# A nanobody against an FHA domain-containing protein

The binder covered a patch of short strands and neighbouring loops on an FHA domain-containing protein from an unclassified Nitrospirota bacterium. The strands offered a mix of hydrophobic and polar side chains, including a glutamate and a tyrosine, while the loops added valine, proline and methionine. The binder was a nanobody (VHH) of 121 residues, and the target sequence may be one domain of a larger protein.

Target sequence: MKRTNKPEDETRIGGPAAPEQKIPSRLQASLVILEGKVPGMEYALTKTYTVIGRDKSADIMPTDSRISRRHAVIVYLDDSYILKDLDSTNGTVMNGAFIKQANLRHGDKFRIGETTFQFVVQENPRNTTYEIE

Starting binder sequence: QVQLQESGGGVVGPGGSLRLACAFSGRISSRAVLAWFRQTPGEERDFVAAINLRRGIISYGDFVEGRFTITRDNAKNTVNLQMNFLKPEDTADYYCAALWPTPSGGEETYWGQGTQVTVSS

Structure prediction before any mutation:
């Protein structure tokens, strides 16, 4: 499903602005910290293009001095989540190896700096009963 | 206006047990992490245990080695830390904390006042 995207959140790849791809409301994706200063911390992934870094311009700023100012980005594209390293100083590690880009599936783990994240995504079926909490 | 109050600290012999409780009041984010940290004089606070409220994910610091258990009691609005097989190196001030992300992508943290645990013969 395609939706309007914010121009400033998307790096144009190879040409003119592509059709915007919005995250369907049925998907609820997050990054959960498994190892780091605050294990259990959870950041919602609500944008098509989410920057992780130390700089205030990033969308997620974990407490970790080993993370570059703009370290990595998670991009929602074609019903997939893609993790890309933004030429970070210390790199992005997934499955024990440095990566430049990788697909993220539910349960996948990656490390930037001294922080290990787990990508979690769940689909809220449109007929799911609302939970009161 | 989140407030956190620890209790249950005290003095115990090596190999003993203590149960810490953290009572919280005020509005806590549904995405909060409730955690225990500890601190010895001259050192930074060490992570002890945490529970992610939304997902129920539980984490422990490496030094815990299966000796501590974090639990949540929703009826009492508490998060508890059962500490077994205590060692002298577990002597510290223990702090409860509530943490969650801010809209700007940073972190908001609330601390309790701490409770002293002393393990000595």
């Amino acid at each position: 499903m395609k939706r309007t995207n914010k121009p400033e959140d998307e790096t144009r790849i190879g040409g003119p602005a592509a059709p915007e791809q919005k995250i369907p409301s049925r998907l609820q994706a997050s990054l959960v910290i498994l190892e780091g200063k605050v294990p259990g911390m959870e950041y919602a992934l609500t944008k098509t293009y989410t920057v992780i870094g130390r700089d205030k311009s990033a969308d997620i700023m974990p407490t970790d001095s080993r993370i570059s100012r703009r370290h990595a980005v998670i991009v929602y594209l074609d019903d997939s989540y893609i993790l890309k390293d933004l030429d970070s100083t210390n790199g992005t590690v997934m499955n024990g190896a440095f990566i430049k880009q990788a697909n993220l599936r539910h349960g996948d783990k990656f490390r930037i700096g001294e922080t290990t994240f787990q990508f979690v995504v769940q689909e809220n079926p449109r007929n799911t009963t609302y939970e009161i909490e | 206006q989140v407030q956190l109050q620890e209790s249950g600290g005290g003095v115990v012999g090596p190999g003993g047990s203590l149960r810490l409780a953290c009572a919280f009041s005020g509005r806590i984010s549904s995405r909060a992490v409730l955690a225990w940290f500890r601190q010895t004089p001259g050192e930074e606070r060490d992570f002890v245990a945490a529970i992610n409220l939304r997902r129920g994910i539980i984490s422990y610091g490496d030094f815990v080695e299966g000796r501590f258990t974090i639990t949540r009691d929703n009826a009492k609005n508490t998060v508890n830390l059962q500490m077994n097989f205590l060692k002298p190196e577990d002597t510290a001030d223990y702090y409860c904390a509530a943490l969650w992300p801010t809209p700007s992508g940073g972190e908001e943290t609330y601390w309790g006042q701490g409770t002293q645990v002393t393990v000595s013969s």

Nothing was measured in a lab: every structure and every effect on binding was computed. Each variant was made from the running best and compared with it. Residues are numbered sequentially along each chain, not by an antibody scheme.

## 1. Trp100Phe

The Trp100Phe substitution in CDR3 was predicted to reduce affinity for the target. Both rings only grazed target Met41, so direct contacts did not explain the loss. The binder did shift its pose, suggesting that the larger tryptophan helped to shape the loop. Trp100 was kept.

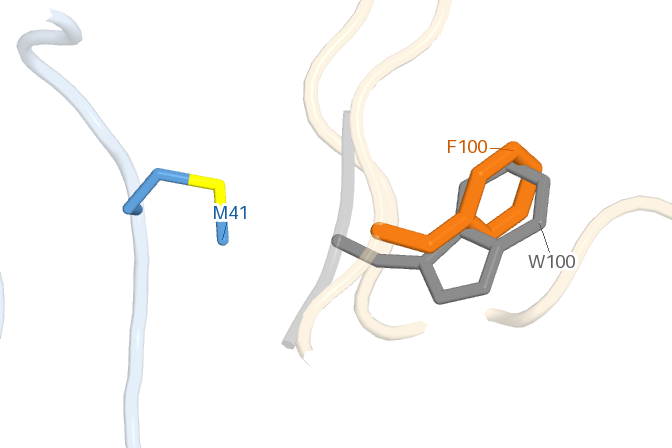
Trp100Phe beside target Met41, with the old side chain gray, the new one orange and target residues blue. These views use one predicted model apiece and draw its polar contacts as dashes; a bond that most other predictions lack is treated as absent in the text.

## 2. Gly106Pro

Once Gly106Pro was introduced, the nanobody became a far weaker binder in the prediction. Gly106, in CDR3, had only brushed target Tyr43 and Met61, yet with proline the binder could not be placed reliably. Proline restricts the backbone and may have ruled out a shape the loop needed. Gly106 stayed.

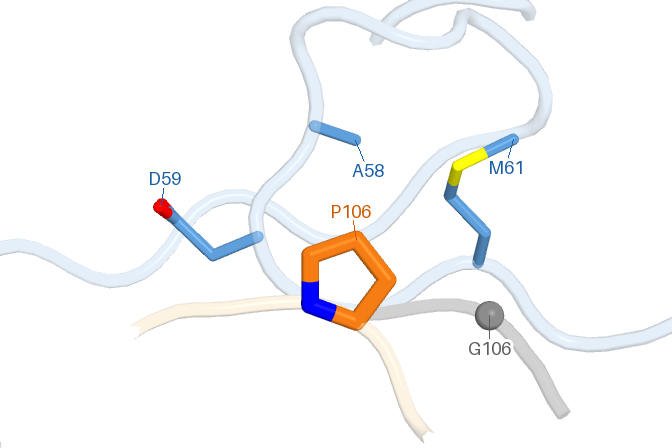
Gly106Pro with target Ala58, Asp59 and Met61.

## 3. Ile57Leu

With Ile57Leu present, the binder's hold on the target was expected to tighten. In CDR2, isoleucine had lightly touched target Val32, while leucine also reached target Leu34 and Gly40. These contacts were all light, but branching one carbon farther from the backbone may have suited this nonpolar patch. The variant became the running best.

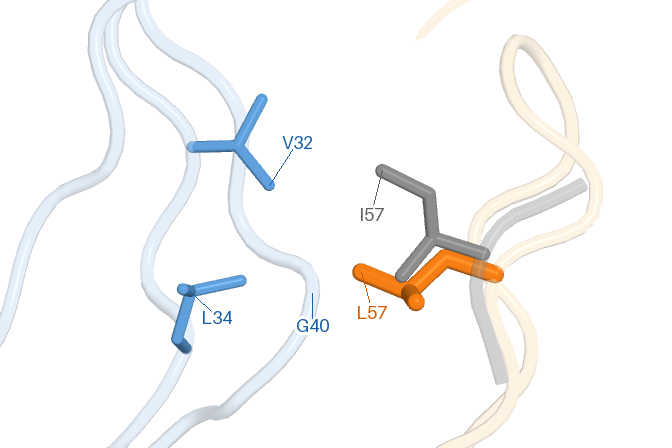
Ile57Leu with target Val32, Leu34 and Gly40.

## 4. Arg55Asn

As far as modelled binding went, Arg55Asn was strongly detrimental. Arg55, in CDR2, had packed against target Glu42 and Val120 and formed a salt bridge with Glu42. With asparagine, no dependable pose emerged. A short, polar side chain probably could not replace the packing of arginine's aliphatic stem, and the mutation was dropped.

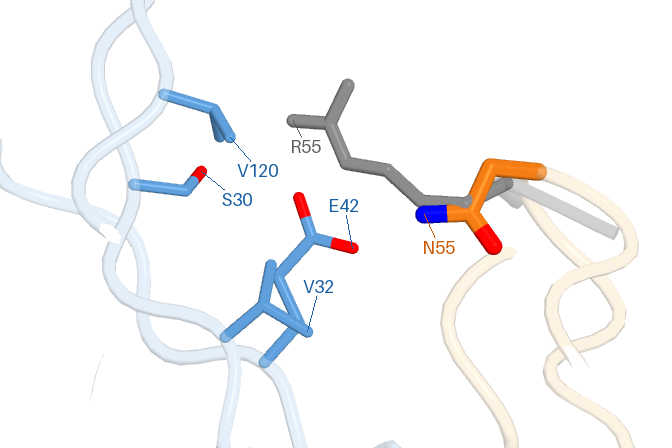
Arg55Asn laid onto the earlier design's pose, with target Ser30, Val32, Glu42 and Val120.

## 5. Arg55Pro

Against the running best, Arg55Pro was computed to be strongly negative for binding. The binder gave up the arginine that had lain against target Glu42 and Val120, and its position again became uncertain. Proline has little reach and may also have distorted CDR2. The running best was unchanged.

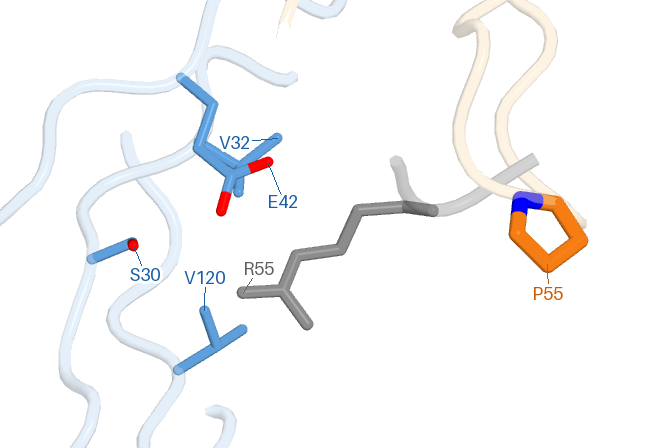
Arg55Pro laid onto the earlier design's pose, with target Ser30, Val32, Glu42 and Val120.

## 6. Leu99Ile and Glu107Val

The predicted grip of the Leu99Ile and Glu107Val variant loosened. Both positions lay in CDR3. Ile99 kept leucine's packing against target Val38 and added Met41. Val107 still packed against Met41 but could not make glutamate's hydrogen bond to target Thr63. Elsewhere, binder Asn52 lost its packing on target Gly40, as did binder Arg55 on target Val120. The missing hydrogen bond was a plausible cost, though the two mutations could not be judged separately. The pair was discarded.

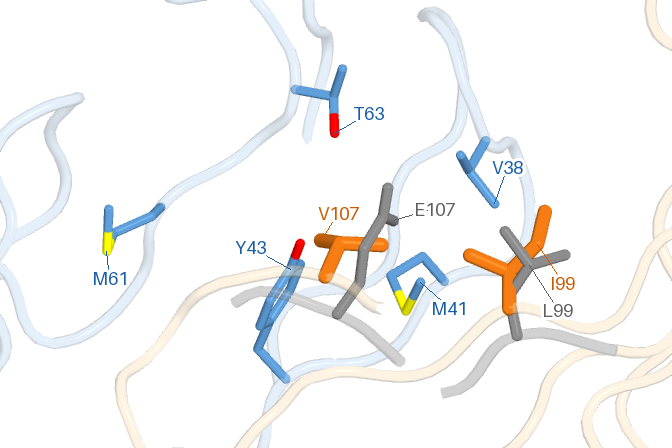
Leu99Ile and Glu107Val with target Val38, Met41, Tyr43, Met61 and Thr63.

## 7. Arg55His

The Arg55His substitution was predicted to reduce affinity sharply. Arginine's packing and salt bridge gave way to glancing contacts with target Val32, Gly40 and Glu42. The rigid, polar ring apparently could not settle against the strands as an aliphatic chain could. It was not carried forward.

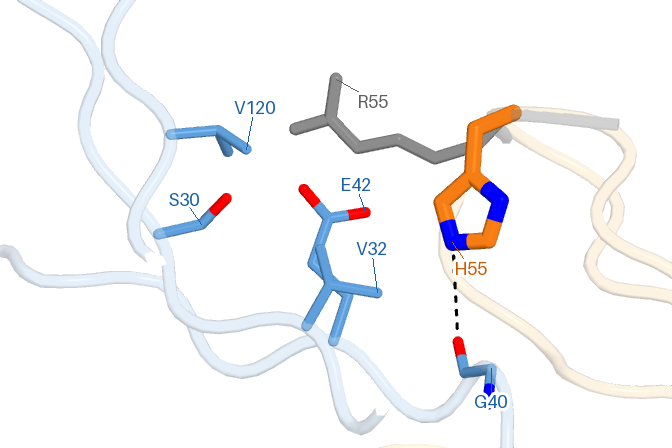
Arg55His with target Ser30, Val32, Gly40, Glu42 and Val120.

## 8. Leu99Ile and Pro101Ala

Once Leu99Ile and Pro101Ala were introduced into CDR3, the nanobody was modelled as a tighter binder. Ile99 again packed against both target Val38 and Met41. Pro101 had rested on target Met41 and Tyr43, whereas alanine kept only Tyr43. Binder Arg54 also gained a hydrogen bond to target Gln28.

Isoleucine may have taken over the contact with Met41 while alanine freed the backbone, but neither mutation was tested alone. Both entered the running best.

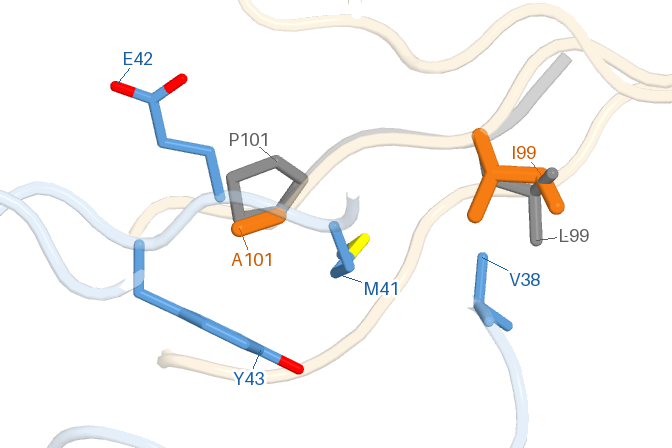
Leu99Ile and Pro101Ala with target Val38, Met41, Glu42 and Tyr43.

## 9. Gly105His

With Gly105His present, the binder's hold was expected to loosen greatly. Gly105, in CDR3, had formed a backbone-to-backbone hydrogen bond with target Met61. Histidine lost this and bonded to the backbone of target Ala58 instead. Having no side chain probably let glycine bring the two main chains close together, and it was retained.

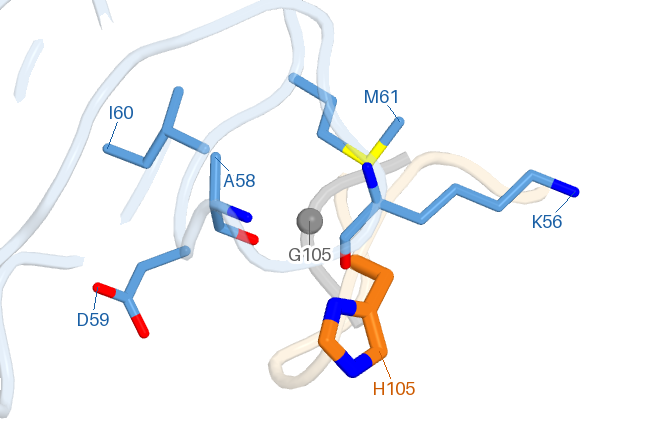
Gly105His with target Lys56, Ala58, Asp59, Ile60 and Met61.

## 10. Leu34Ile

For predicted binding, Leu34Ile in the binder's CDR1 was about neutral. Neither residue made steady contact with the target, so this conservative swap had little to alter directly. The hydrogen bond from binder Arg54 to target Gln28 disappeared without evident cost. The binder kept Leu34.

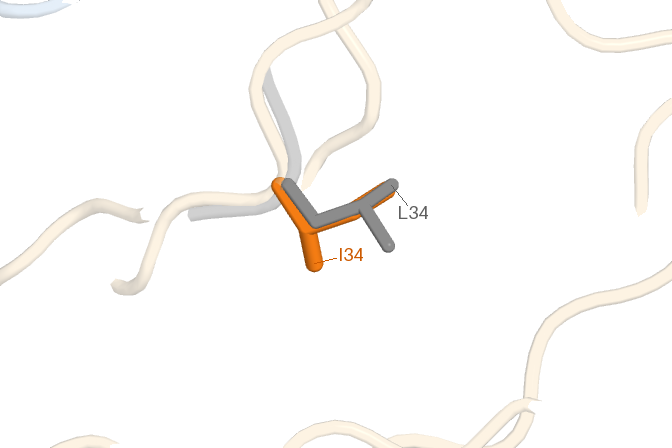
Leu34Ile in the binder, with no target residue close enough to be drawn.

## 11. Arg54Ser

Compared with the running best, Arg54Ser was computed to be roughly flat for binding. Arg54, in CDR2, had a hydrogen bond to target Gln28 and a salt bridge with target Glu42. Serine replaced these with a hydrogen bond to Glu42. Exposed salt bridges often contribute little because water competes for both partners, which may have applied here. Arg54 remained.

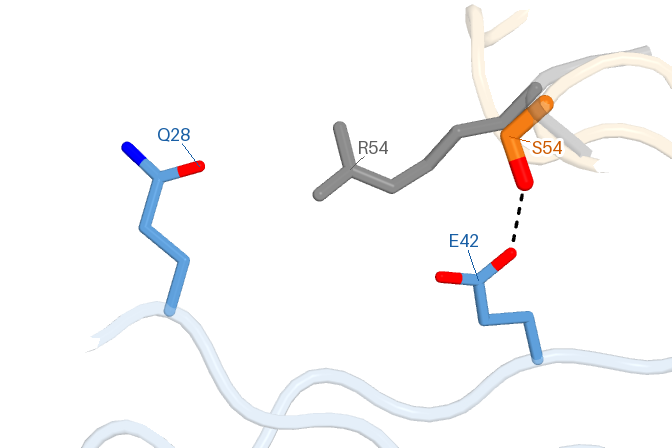
Arg54Ser with target Gln28 and Glu42.

## 12. Arg55Leu

The modelled grip of the Arg55Leu variant tightened. Leucine still packed against target Glu42, although the salt bridge and the packing on target Val120 were gone. Binder Arg54 gained a hydrogen bond to target Gln122, and binder Asn52 lost its packing on target Gly40.

Position 55 therefore did not need a charge. Set beside asparagine, proline and histidine, leucine suggested that what mattered was an aliphatic chain long enough to lie against Glu42. This variant became the running best.

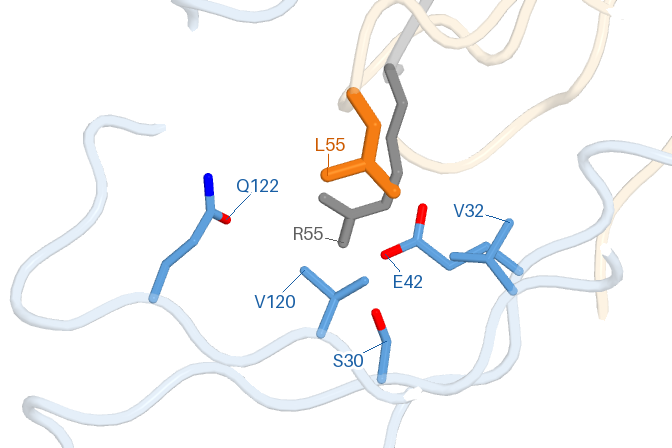
Arg55Leu with target Ser30, Val32, Glu42, Val120 and Gln122.

## 13. Arg54Ser with Leu55 in place

The Arg54Ser substitution, now next to Leu55, was predicted to be about neutral for affinity. Arg54 had by then formed hydrogen bonds to target Gln28, Ser30 and Gln122, along with its Glu42 salt bridge. Serine merely grazed Glu42, but binder Leu55 gained packing against target Val32, which may have offset the loss. The running best kept Arg54.

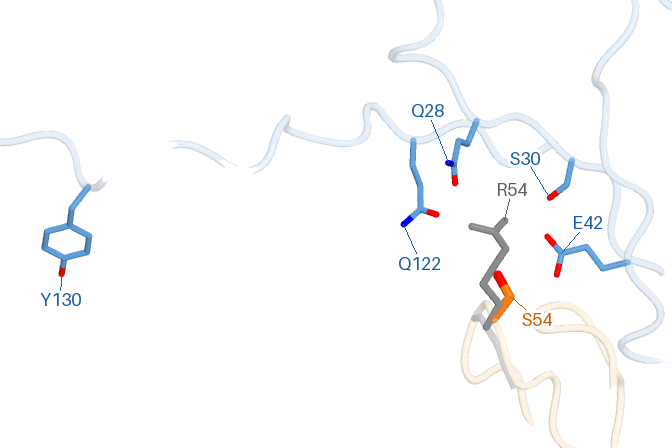
Arg54Ser with target Gln28, Ser30, Glu42, Gln122 and Tyr130.

## 14. Gly105Pro

Once Gly105Pro was introduced, the nanobody was predicted to be a much weaker binder. The backbone hydrogen bond to target Met61 vanished, proline made no steady contact, and the pose shifted. Proline lacks a backbone NH and cannot adopt many of glycine's conformations, and either limitation could have broken the pairing. The mutation was dropped.

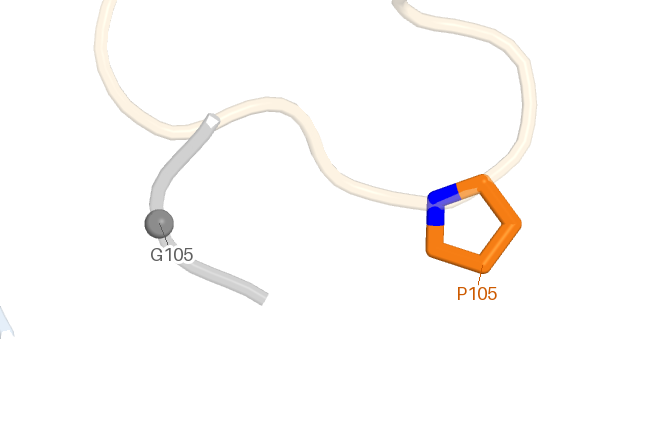
Gly105Pro, with the old binder laid onto the new pose and no target residue close enough to be drawn.

## 15. Val33Arg and Gly105Pro

With Val33Arg and Gly105Pro present together, the expected hold loosened greatly. Val33, in CDR1, had packed against target Gly40, and Gly105 had bonded to target Met61, but the double mutant had no reliable pose. Arginine may have been too bulky to sit over Gly40. However, Gly105Pro alone had already caused a large predicted loss, so the effect of Val33Arg remained unknown. Neither was kept.

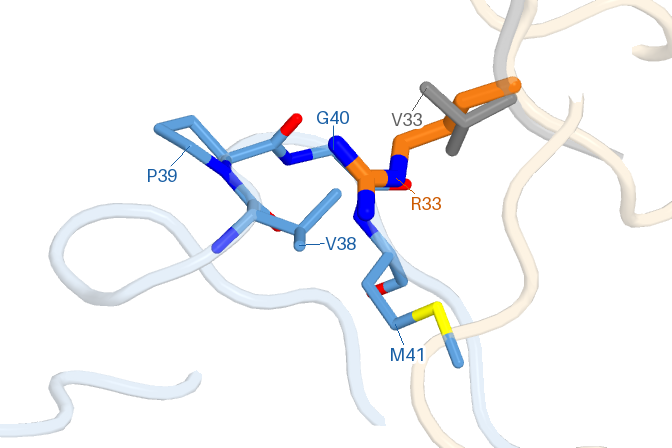
Val33Arg laid onto the earlier design's pose, with target Val38, Pro39, Gly40 and Met41.

## 16. Gly105Asn

In terms of computed binding, Gly105Asn was detrimental, though less so than histidine or proline had been. Asparagine bonded to the backbone of target Ala58 and packed against target Asp59 and Met61. However, the backbone bond to Met61 was lost, the pose shifted, and binder Arg54 let go of target Gln28. The new contacts apparently could not replace the main-chain pairing, and Gly105 stayed.

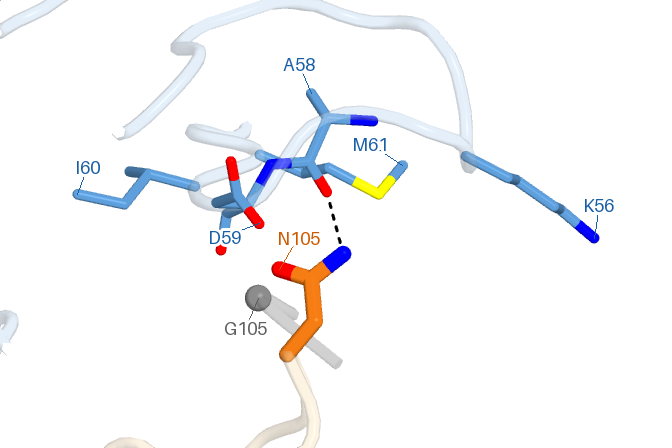
Gly105Asn with target Lys56, Ala58, Asp59, Ile60 and Met61.

## 17. Arg54Lys

Against the running best, Arg54Lys was computed to be strongly negative for binding. Lysine kept the hydrogen bond to target Gln28 but lost those to Ser30 and Gln122, as well as the Glu42 salt bridge. Binder Arg31 also lost its packing on target Ala44, and binder Asn52 its hydrogen bond to Glu42.

Serine had given up arginine's bonds at no clear cost, so their loss alone did not explain this result. Lysine may instead have unsettled its neighbours. Arg54 was retained.

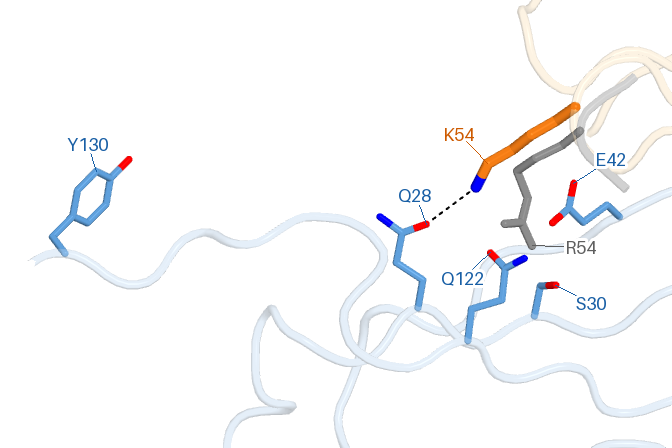
Arg54Lys with target Gln28, Ser30, Glu42, Gln122 and Tyr130.

## 18. Gly106Ser

The predicted grip of the Gly106Ser variant neither tightened nor loosened appreciably. Glycine had lightly touched target Met41, Tyr43 and Met61, and serine brushed only Met61. The position seemed to accept a small side chain, which pointed to rigidity as the earlier problem with proline. The running best was unchanged.

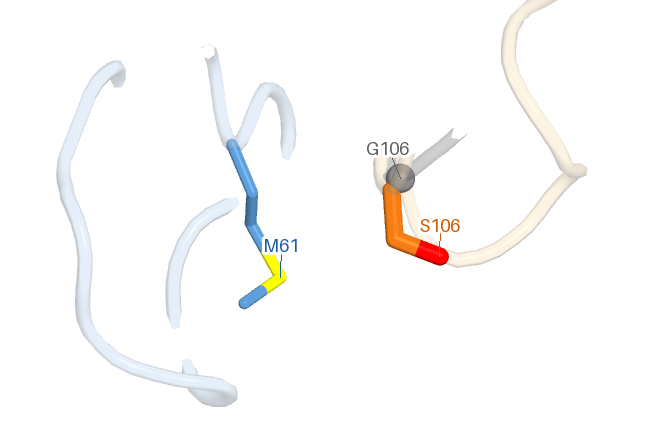
Gly106Ser with target Met61.

## The best design

The overall best was variant 12, carrying Arg55Leu, Ile57Leu, Leu99Ile and Pro101Ala. It was predicted to bind far better than the starting nanobody, and its interface was modelled with confidence.

Final binder sequence: QVQLQESGGGVVGPGGSLRLACAFSGRISSRAVLAWFRQTPGEERDFVAAINLRLGLISYGDFVEGRFTITRDNAKNTVNLQMNFLKPEDTADYYCAAIWATPSGGEETYWGQGTQVTVSS

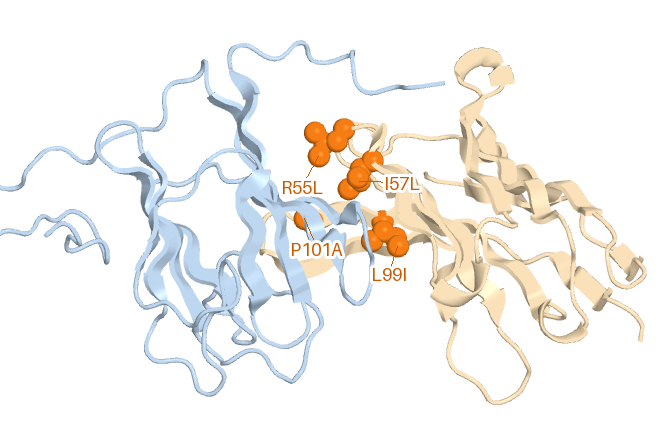
The final complex, with the target pale blue, the binder pale orange and side chains that differ from the start shown as orange spheres.

## What the target wanted from a binder

Target Glu42 was the polar centre of the modelled interface, forming salt bridges with binder Arg31 and Arg54 and a hydrogen bond with binder Asn52. Asn52 also bonded to the backbone of target Gly40. Arg31 and Asn52 were never varied, so their importance rested on contacts alone. At binder position 54, the predictions favored arginine and serine about equally, and lysine much less.

Around this centre, the predictions favored aliphatic side chains: binder Leu55 against target Glu42, Leu57 against target Val32, and, as a pair, Ile99 against target Val38 and Met41 with Ala101 against target Tyr43. Binder Val33 and framework Phe47 covered target Gly40 and Pro39, respectively. Asparagine, histidine and proline were all strongly disfavored at binder position 55.

In CDR3, the predictions favored glycine at 105, whose backbone paired with target Met61, over every replacement tried. They also favored tryptophan over phenylalanine at 100 and, less certainly, glutamate over valine at 107. Position 106 accepted glycine or serine, while proline at either 105 or 106 brought a large predicted loss of binding.